The binder covers a patch of strands and loops on dUTP diphosphatase from a Caulobacteraceae bacterium, a surface that mixes hydrophobic side chains, polar groups and exposed backbone.

The target sequence: MELQHVGLDTACLYKDTSTNGNSGFDLYTVYDTVFPAGKVTMLNLYVAGKTVSGSGYWLLPRSSMSKTPLRLANSVGLIDPEYRGSLMAAIHNTGDADVTISRGTRLVQLALPSLEPFSVKWVDSLPQTTRGAGGFGSTG

The starting binder, a nanobody: QVQLVESGGALVQPGGSLRLSCAASGFTFPIIVARWYRQAPGKEREWVAGMDFQVDRTSYEDSVKGRFTISRDDARNTVYLQMNSLKPEDTAVYYCNVYSYNDYWGQGTQVTVSS

Predicted complex (target, then binder):
Amino acid sequence: MELQHVGLDTACLYKDTSTNGNSGFDLYTVYDTVFPAGKVTMLNLYVAGKTVSGSGYWLLPRSSMSKTPLRLANSVGLIDPEYRGSLMAAIHNTGDADVTISRGTRLVQLALPSLEPFSVKWVDSLPQTTRGAGGFGSTG
Amino acid sequence: QVQLVESGGALVQPGGSLRLSCAASGFTFPIIVARWYRQAPGKEREWVAGMDFQVDRTSYEDSVKGRFTISRDDARNTVYLQMNSLKPEDTAVYYCNVYSYNDYWGQGTQVTVSS
């Protein structure tokens, strides 16, 4: 996959350029974030991506999320091939108390449709598309 | 059409100040991050400063900390770079970069610091 850092000073969070034999590539929470009880919060992951093949891909929870009251509101994220916006995770706090997640926590991961391990090339810019960034909550 | 237009580049003496402007137009989605880059002749483009519009944070390359300030004017849809205590090594073409739903670049503005 080709990935781009969207955020400021986010590159230092990422040390790996591959899944290291796993199917998923972990994404990091960039800023300390409060997830209010019972609410869905749109978490900005500050990464944009594309597959080398030009296919879509998945944004999935990590298994560690199951040990928290946090869940993906859409269950799994389907990322269209032409989406270039910053990746967002719709996080539902199913608990009755606020949850704070620290910078550097890994809640979600990227996966290919095939679930094959993959390498990551960090690029300065991804190819522009006409689709745009209308991921979650898009009315169009 | 999405456009970024830099202005304010000039020839200045060492120790002088400049303010660069990046006027943004045609954006239909919120700006997430704005950045300034610079490129000196024969060198690779390097990051200088950035602002996260989502959380109101700024960040600077070490050599410009305390001398340069990134700011914005939402009413004018413009990003600024205030450059103080300019040095000959700050001589470069300065580029505005914006991420909204993709990556956009301006054409650049020349800054020359020379006696």

Structures and outcomes here are all computed, and none is measured. Numbering is sequential along each chain, without an antibody scheme. Substitutions always belong to the binder, and target residues are marked as such. Each variant is built on and compared with the best design so far.

Would p.Gln54Ile with p.Arg57Leu, both in CDR2, be a gain or a loss for binding?

Prediction: A loss. Ile54 only brushes target Asn44 and Tyr46, as glutamine did, and Leu57 takes over arginine's packing on target Tyr31. Binder Val33 gains a contact while Ser59 loses one. Making this loop greasier brings no evident benefit, though the contacts do not clearly explain the drop.

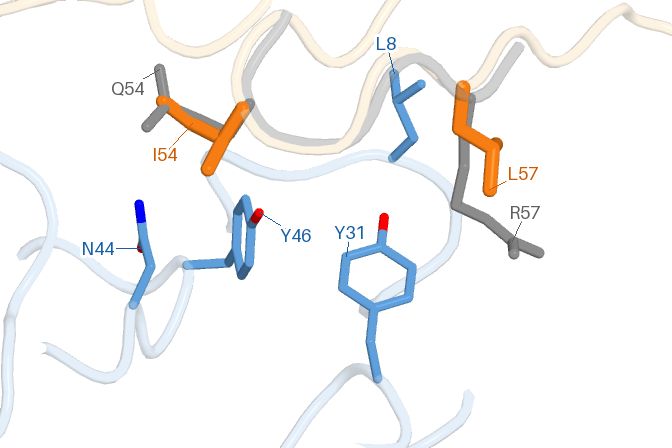
p.Gln54Ile and p.Arg57Leu near target Tyr31, Asn44 and Tyr46, with old side chains gray, new ones orange and target residues blue. Each close-up shows one of several predicted models, with close polar atoms joined by dashes; the text counts only contacts that most of the models share.

With p.Asp52Asn and p.Arg57Lys in CDR2, is binding increased, decreased or unchanged?

Prediction: Greatly decreased, with no reliable pose. Asp52 had hydrogen-bonded to target Tyr31 and Tyr46, and Arg57 lay against that same Tyr31. Both substitutions look conservative, but an amide accepts hydrogen bonds less strongly than a carboxylate, and lysine lacks arginine's flat tip. Either could matter.

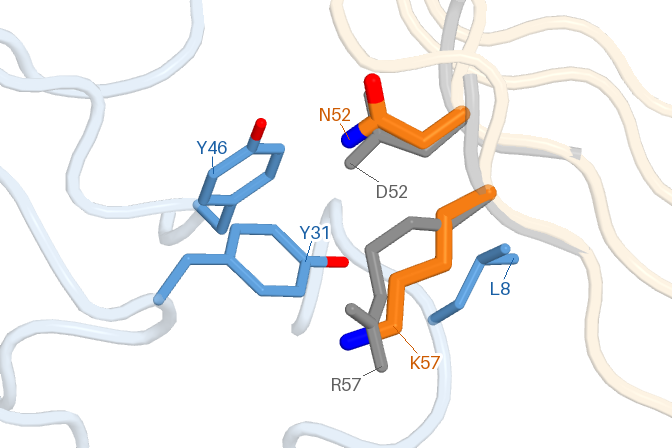
p.Asp52Asn and p.Arg57Lys laid onto the earlier pose, near target Leu8, Tyr31 and Tyr46.

Are p.Thr58Val in CDR2 and p.Asp103Ile in CDR3 tolerated without loss of affinity?

Prediction: No, much affinity is lost. Position 58 stays at the fringe of target Leu8. Asp103 had hydrogen-bonded to target Gln4 and Ser125, which isoleucine's side chain cannot do, and binder Ile32 also slips off target Tyr46. Position 103 may need a polar group.

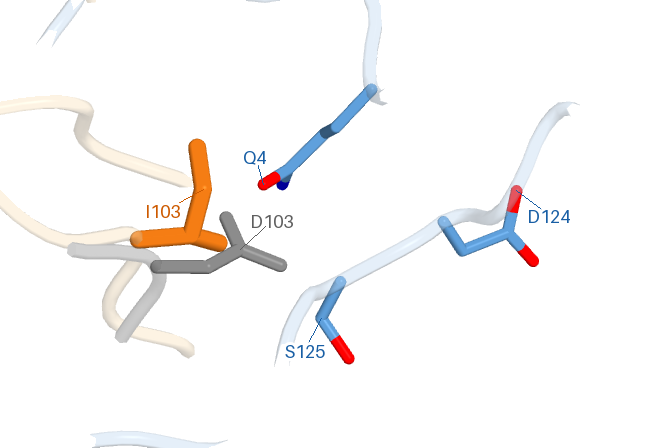
p.Asp103Ile near target Gln4, Asp124 and Ser125.

If p.Phe29Ser in CDR1 and p.Val55Asn in CDR2 were made, would binding suffer?

Prediction: No, it would improve, and this becomes the best design so far. Phe29 had only skimmed target Ala133 and Gly134, and serine makes no lasting contact. Asn55 touches target Tyr31 more lightly than valine did, and binder Asp103 loses its bond to target Ser125. The contacts do not explain the gain; perhaps polar residues better suit these lightly engaged positions.

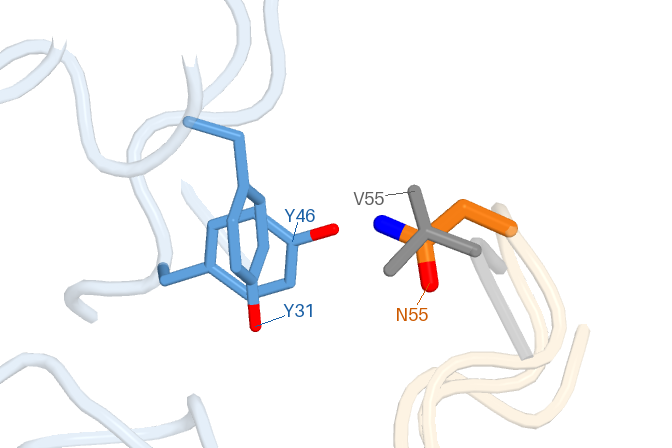
p.Val55Asn near target Tyr31 and Tyr46.

True or false: with p.Ser59Asn in CDR2 and p.Asn102Glu in CDR3, does the binder fall short of the best design so far?

Prediction: True, it binds less well. Position 59 remains marginal. Asn102 had rested on target Arg84 and Gln128, whereas glutamate rests on target Gln128 and Gly132, and binder Tyr101 also loses its packing on that arginine. A nearby positive charge does not guarantee a salt bridge.

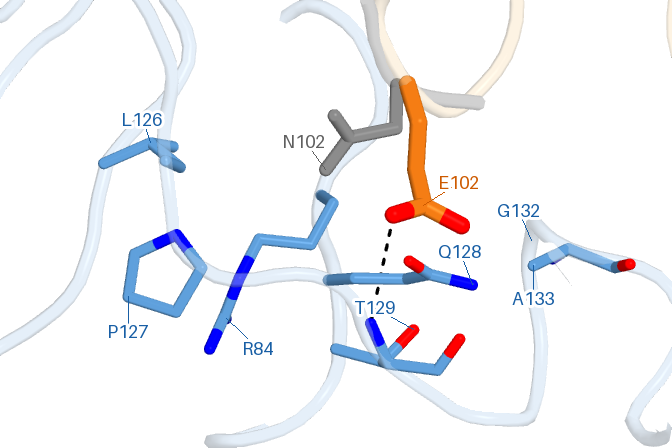
p.Asn102Glu near target Arg84, Gln128 and Gly132.

Which binds more tightly, the best design so far or a variant with p.Gly50Arg and p.Thr58Leu in CDR2?

Prediction: The best design so far, by a wide margin, and the variant cannot be placed with confidence. Both original residues lay just within reach of target Leu8. Arginine in place of glycine may find no room, although the leucine could also contribute.

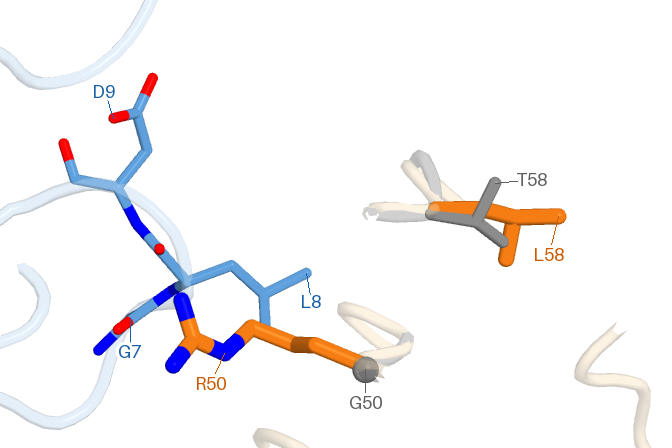
p.Gly50Arg and p.Thr58Leu laid onto the earlier pose, near target Gly7, Leu8 and Asp9.

Would p.Asp103Gln alone be a gain or a loss?

Prediction: A loss. Position 103 keeps its backbone bond to target Gln128, and the longer side chain adds hydrogen bonds to target Gln4 and the Asp124 backbone. Binder Asn102, however, leaves target Arg84. That may offset the additions, but more hydrogen bonds need not mean a better design.

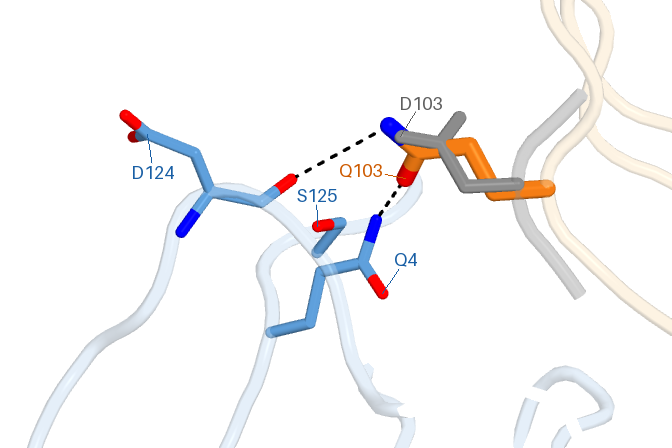
p.Asp103Gln near target Gln4, Asp124 and Ser125.

Do p.Arg57Thr in CDR2, with p.Tyr99Ser and p.Tyr101Thr in CDR3, increase binding, decrease it or leave it unchanged?

Prediction: They decrease it sharply, leaving no trustworthy pose. Arg57 had covered target Tyr31, Tyr99 target Gln4 and Val6, and Tyr101 target Tyr83 and Arg84. Shrinking all three probably removes too much packing surface.

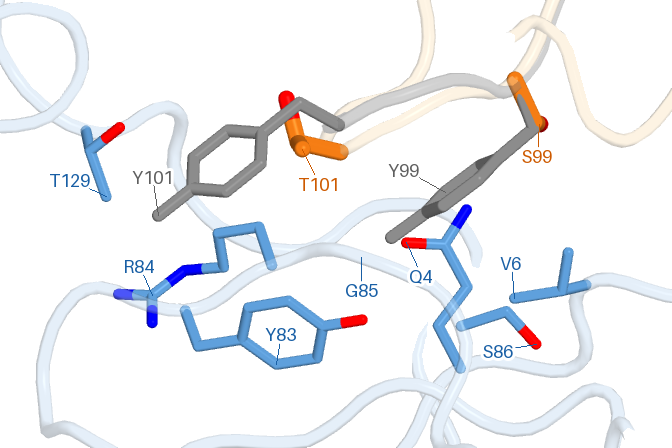
p.Tyr99Ser and p.Tyr101Thr laid onto the earlier pose, near target Gln4, Val6, Tyr83 and Arg84.

Can the binder take p.Ile32Trp in CDR1, p.Tyr99Val and p.Tyr101Val without losing affinity?

Prediction: No, the loss is large and the pose uncertain. Ile32 had fitted against target Val6 and Tyr46, where tryptophan may be too bulky. The valines are hydrophobic but lack the tyrosines' reach, and their hydroxyls for bonding to target backbone.

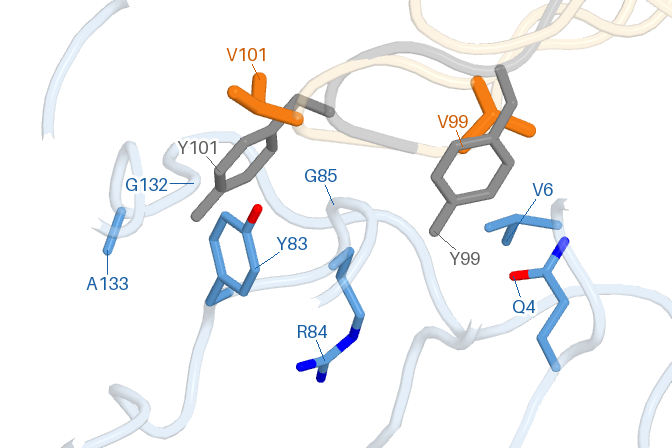
p.Tyr99Val and p.Tyr101Val near target Val6, Tyr83, Arg84 and Gly85.

Would binding suffer from p.Tyr99Phe?

Prediction: No, it would hold about steady, and the best design so far stays. Phenylalanine gives up the hydrogen bond to the target's Arg84 backbone but still packs on target Gln4 and Val6, adding Gly85. Packing thus seems to matter more here than the hydroxyl.

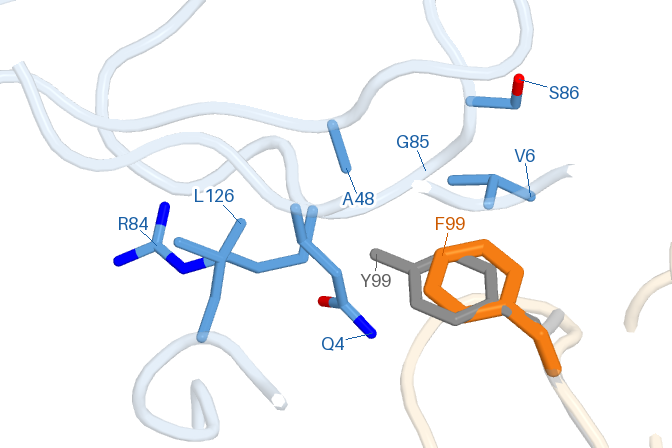
p.Tyr99Phe near target Gln4, Val6, Arg84 and Gly85.

Is it true that p.Gly50Tyr with p.Tyr99Gln leaves the binder weaker?

Prediction: True, far weaker, with no dependable pose. A large residue again replaces the glycine beside target Leu8, while a flexible polar chain replaces the ring on target Val6. Crowding, lost packing or both may be responsible.

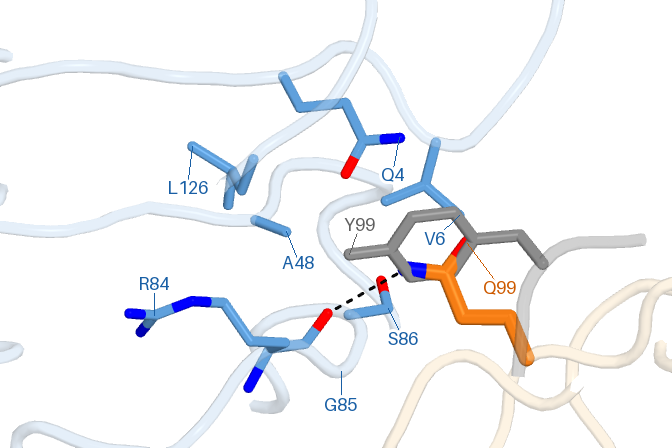
p.Tyr99Gln near target Gln4, Val6 and Arg84.

Which holds the target more tightly, a variant with p.Val33Thr in CDR1, p.Asn55Arg and p.Tyr99His, or the best design so far?

Prediction: The best design so far, by a long way. Thr33 trades packing on target Leu8 for a bond to the target's Val6 backbone, and Arg55 settles on target Tyr31. His99 keeps target Val6 but loses Gln4, while binder Tyr101 loosens its hold on target Glu82 and Arg84. The new hydrogen bonds apparently cannot repay the lost packing.

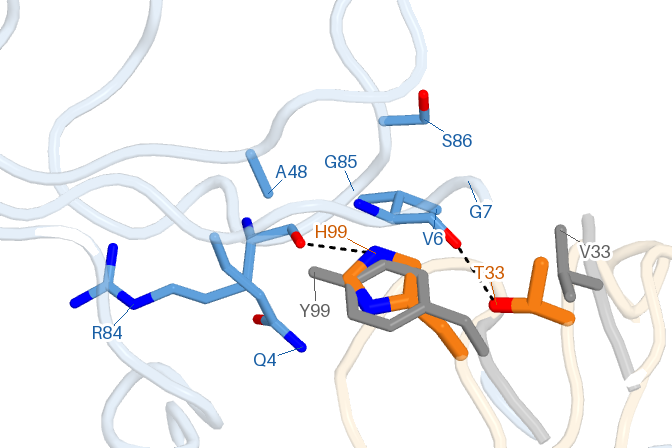
p.Val33Thr and p.Tyr99His near target Gln4, Val6, Gly7 and Arg84.

Are p.Ile32Gly and p.Tyr101Asn together a gain or a loss?

Prediction: A loss. Glycine abandons target Val6 and Tyr46. Asn101 touches target Ala133 instead of the stretch from Glu82 to Gly85, and the backbone pairing with target Gly85 disappears. A large side chain may help hold that pairing in place.

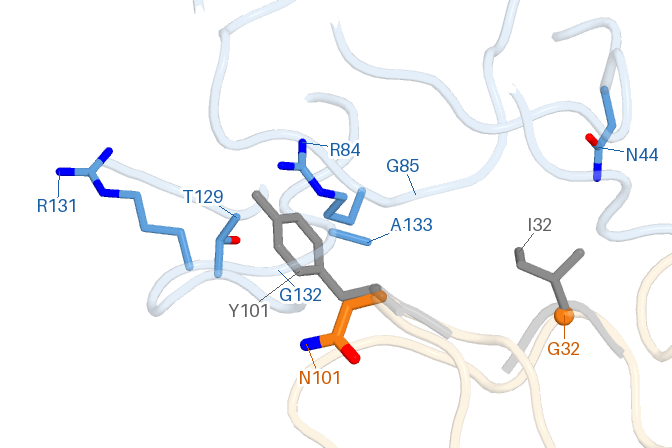
p.Ile32Gly and p.Tyr101Asn near target Asn44, Arg84, Gly85 and Ala133.

Does binding rise, fall or stay level with p.Val33Met, p.Tyr99Ile and p.Asp103Gln?

Prediction: It rises, and all three are carried forward. The pose shifts. Met33 leaves target Leu8 for Val6 and Tyr46, which binder Ile32 vacates, and framework Trp47 now packs on target Val6, Gly7 and Leu8. Ile99 covers target Val6 and Gly85, while Gln103 bonds to target Gln4 and the Arg84 backbone that Tyr99 once held. Since p.Asp103Gln alone was unfavorable, its value seems to depend on its neighbors; no single substitution can take the credit.

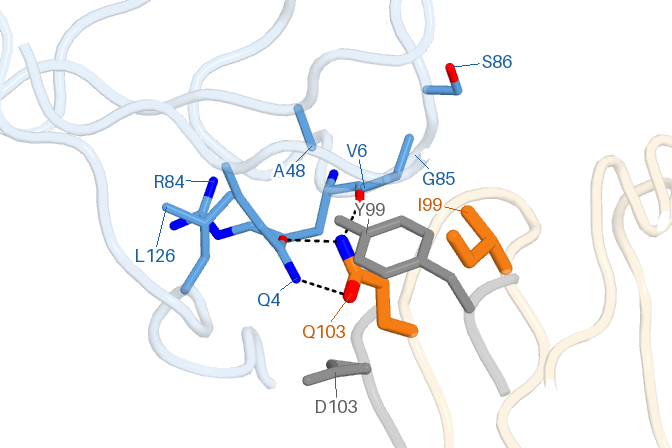
p.Tyr99Ile and p.Asp103Gln near target Gln4, Val6, Arg84 and Gly85.

Does affinity survive p.Ile99Leu, p.Tyr101Phe and p.Tyr104Trp, all in CDR3?

Prediction: No, it falls steeply. Leu99 keeps target Val6 but loses Gly85. Phe101 loses packing on target Glu82 and the backbone bond to target Arg84. Trp104 gains packing on target Gly132 and Ala133, yet the loop as a whole seems sensitive to exact shape.

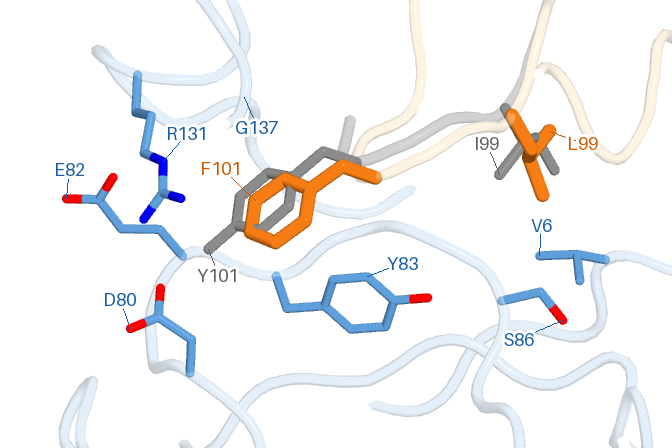
p.Ile99Leu and p.Tyr101Phe near target Val6, Glu82, Tyr83 and Arg131.

Would p.Gln54Thr in CDR2 hurt binding?

Prediction: No, binding would improve, and the substitution is kept. Glutamine only grazed target Met42, Asn44 and Met88, whereas threonine packs on Met88. Binder Asp52 now packs on target Asn44, and binder Asn55 bonds to target Tyr46. The shorter side chain probably lets the loop settle closer.

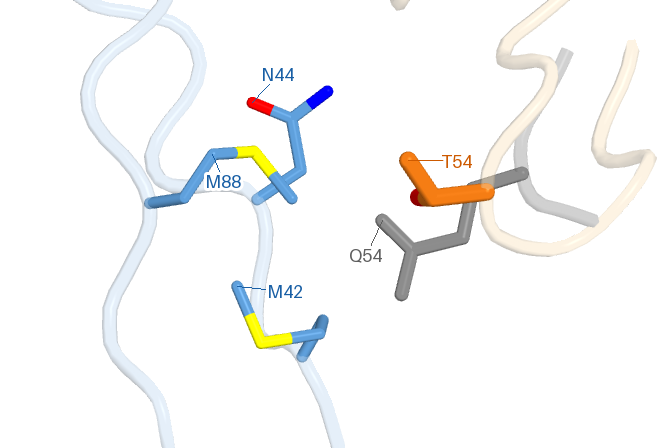
p.Gln54Thr near target Met42, Asn44 and Met88.

This last variant is the best overall, with a confidently modelled interface and far better predicted binding than the start. It carries p.Phe29Ser, p.Val33Met, p.Gln54Thr, p.Val55Asn, p.Tyr99Ile and p.Asp103Gln.

Its sequence: QVQLVESGGALVQPGGSLRLSCAASGFTSPIIMARWYRQAPGKEREWVAGMDFTNDRTSYEDSVKGRFTISRDDARNTVYLQMNSLKPEDTAVYYCNVISYNQYWGQGTQVTVSS

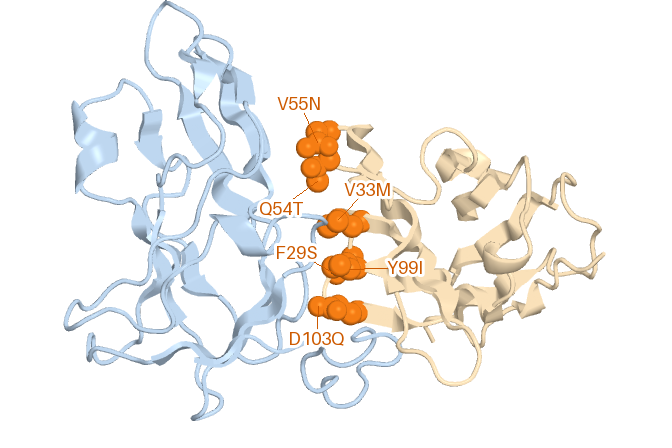
The final complex, target pale blue and binder pale orange, with side chains that differ from the start as orange spheres.

What does this target want from a binder? The predictions favor hydrophobic cover for target Val6 through Leu8, supplied by Met33, Trp47 and Ile99, with Arg35 bonding to the backbone there. In CDR2 they favor Asp52 and Asn55 as hydrogen-bond partners for target Tyr46, compact Thr54 against target Met88, and Arg57 on target Tyr31. In CDR3 they favor Tyr101 pairing backbones with target Arg84 and Gly85, and a polar residue at 103 that suits its neighbors.

Although drawn mostly from combined substitutions, the predictions argue against bulk at 50, small or strongly polar residues at 99, shrinking 101, and trading close packing for extra hydrogen bonds.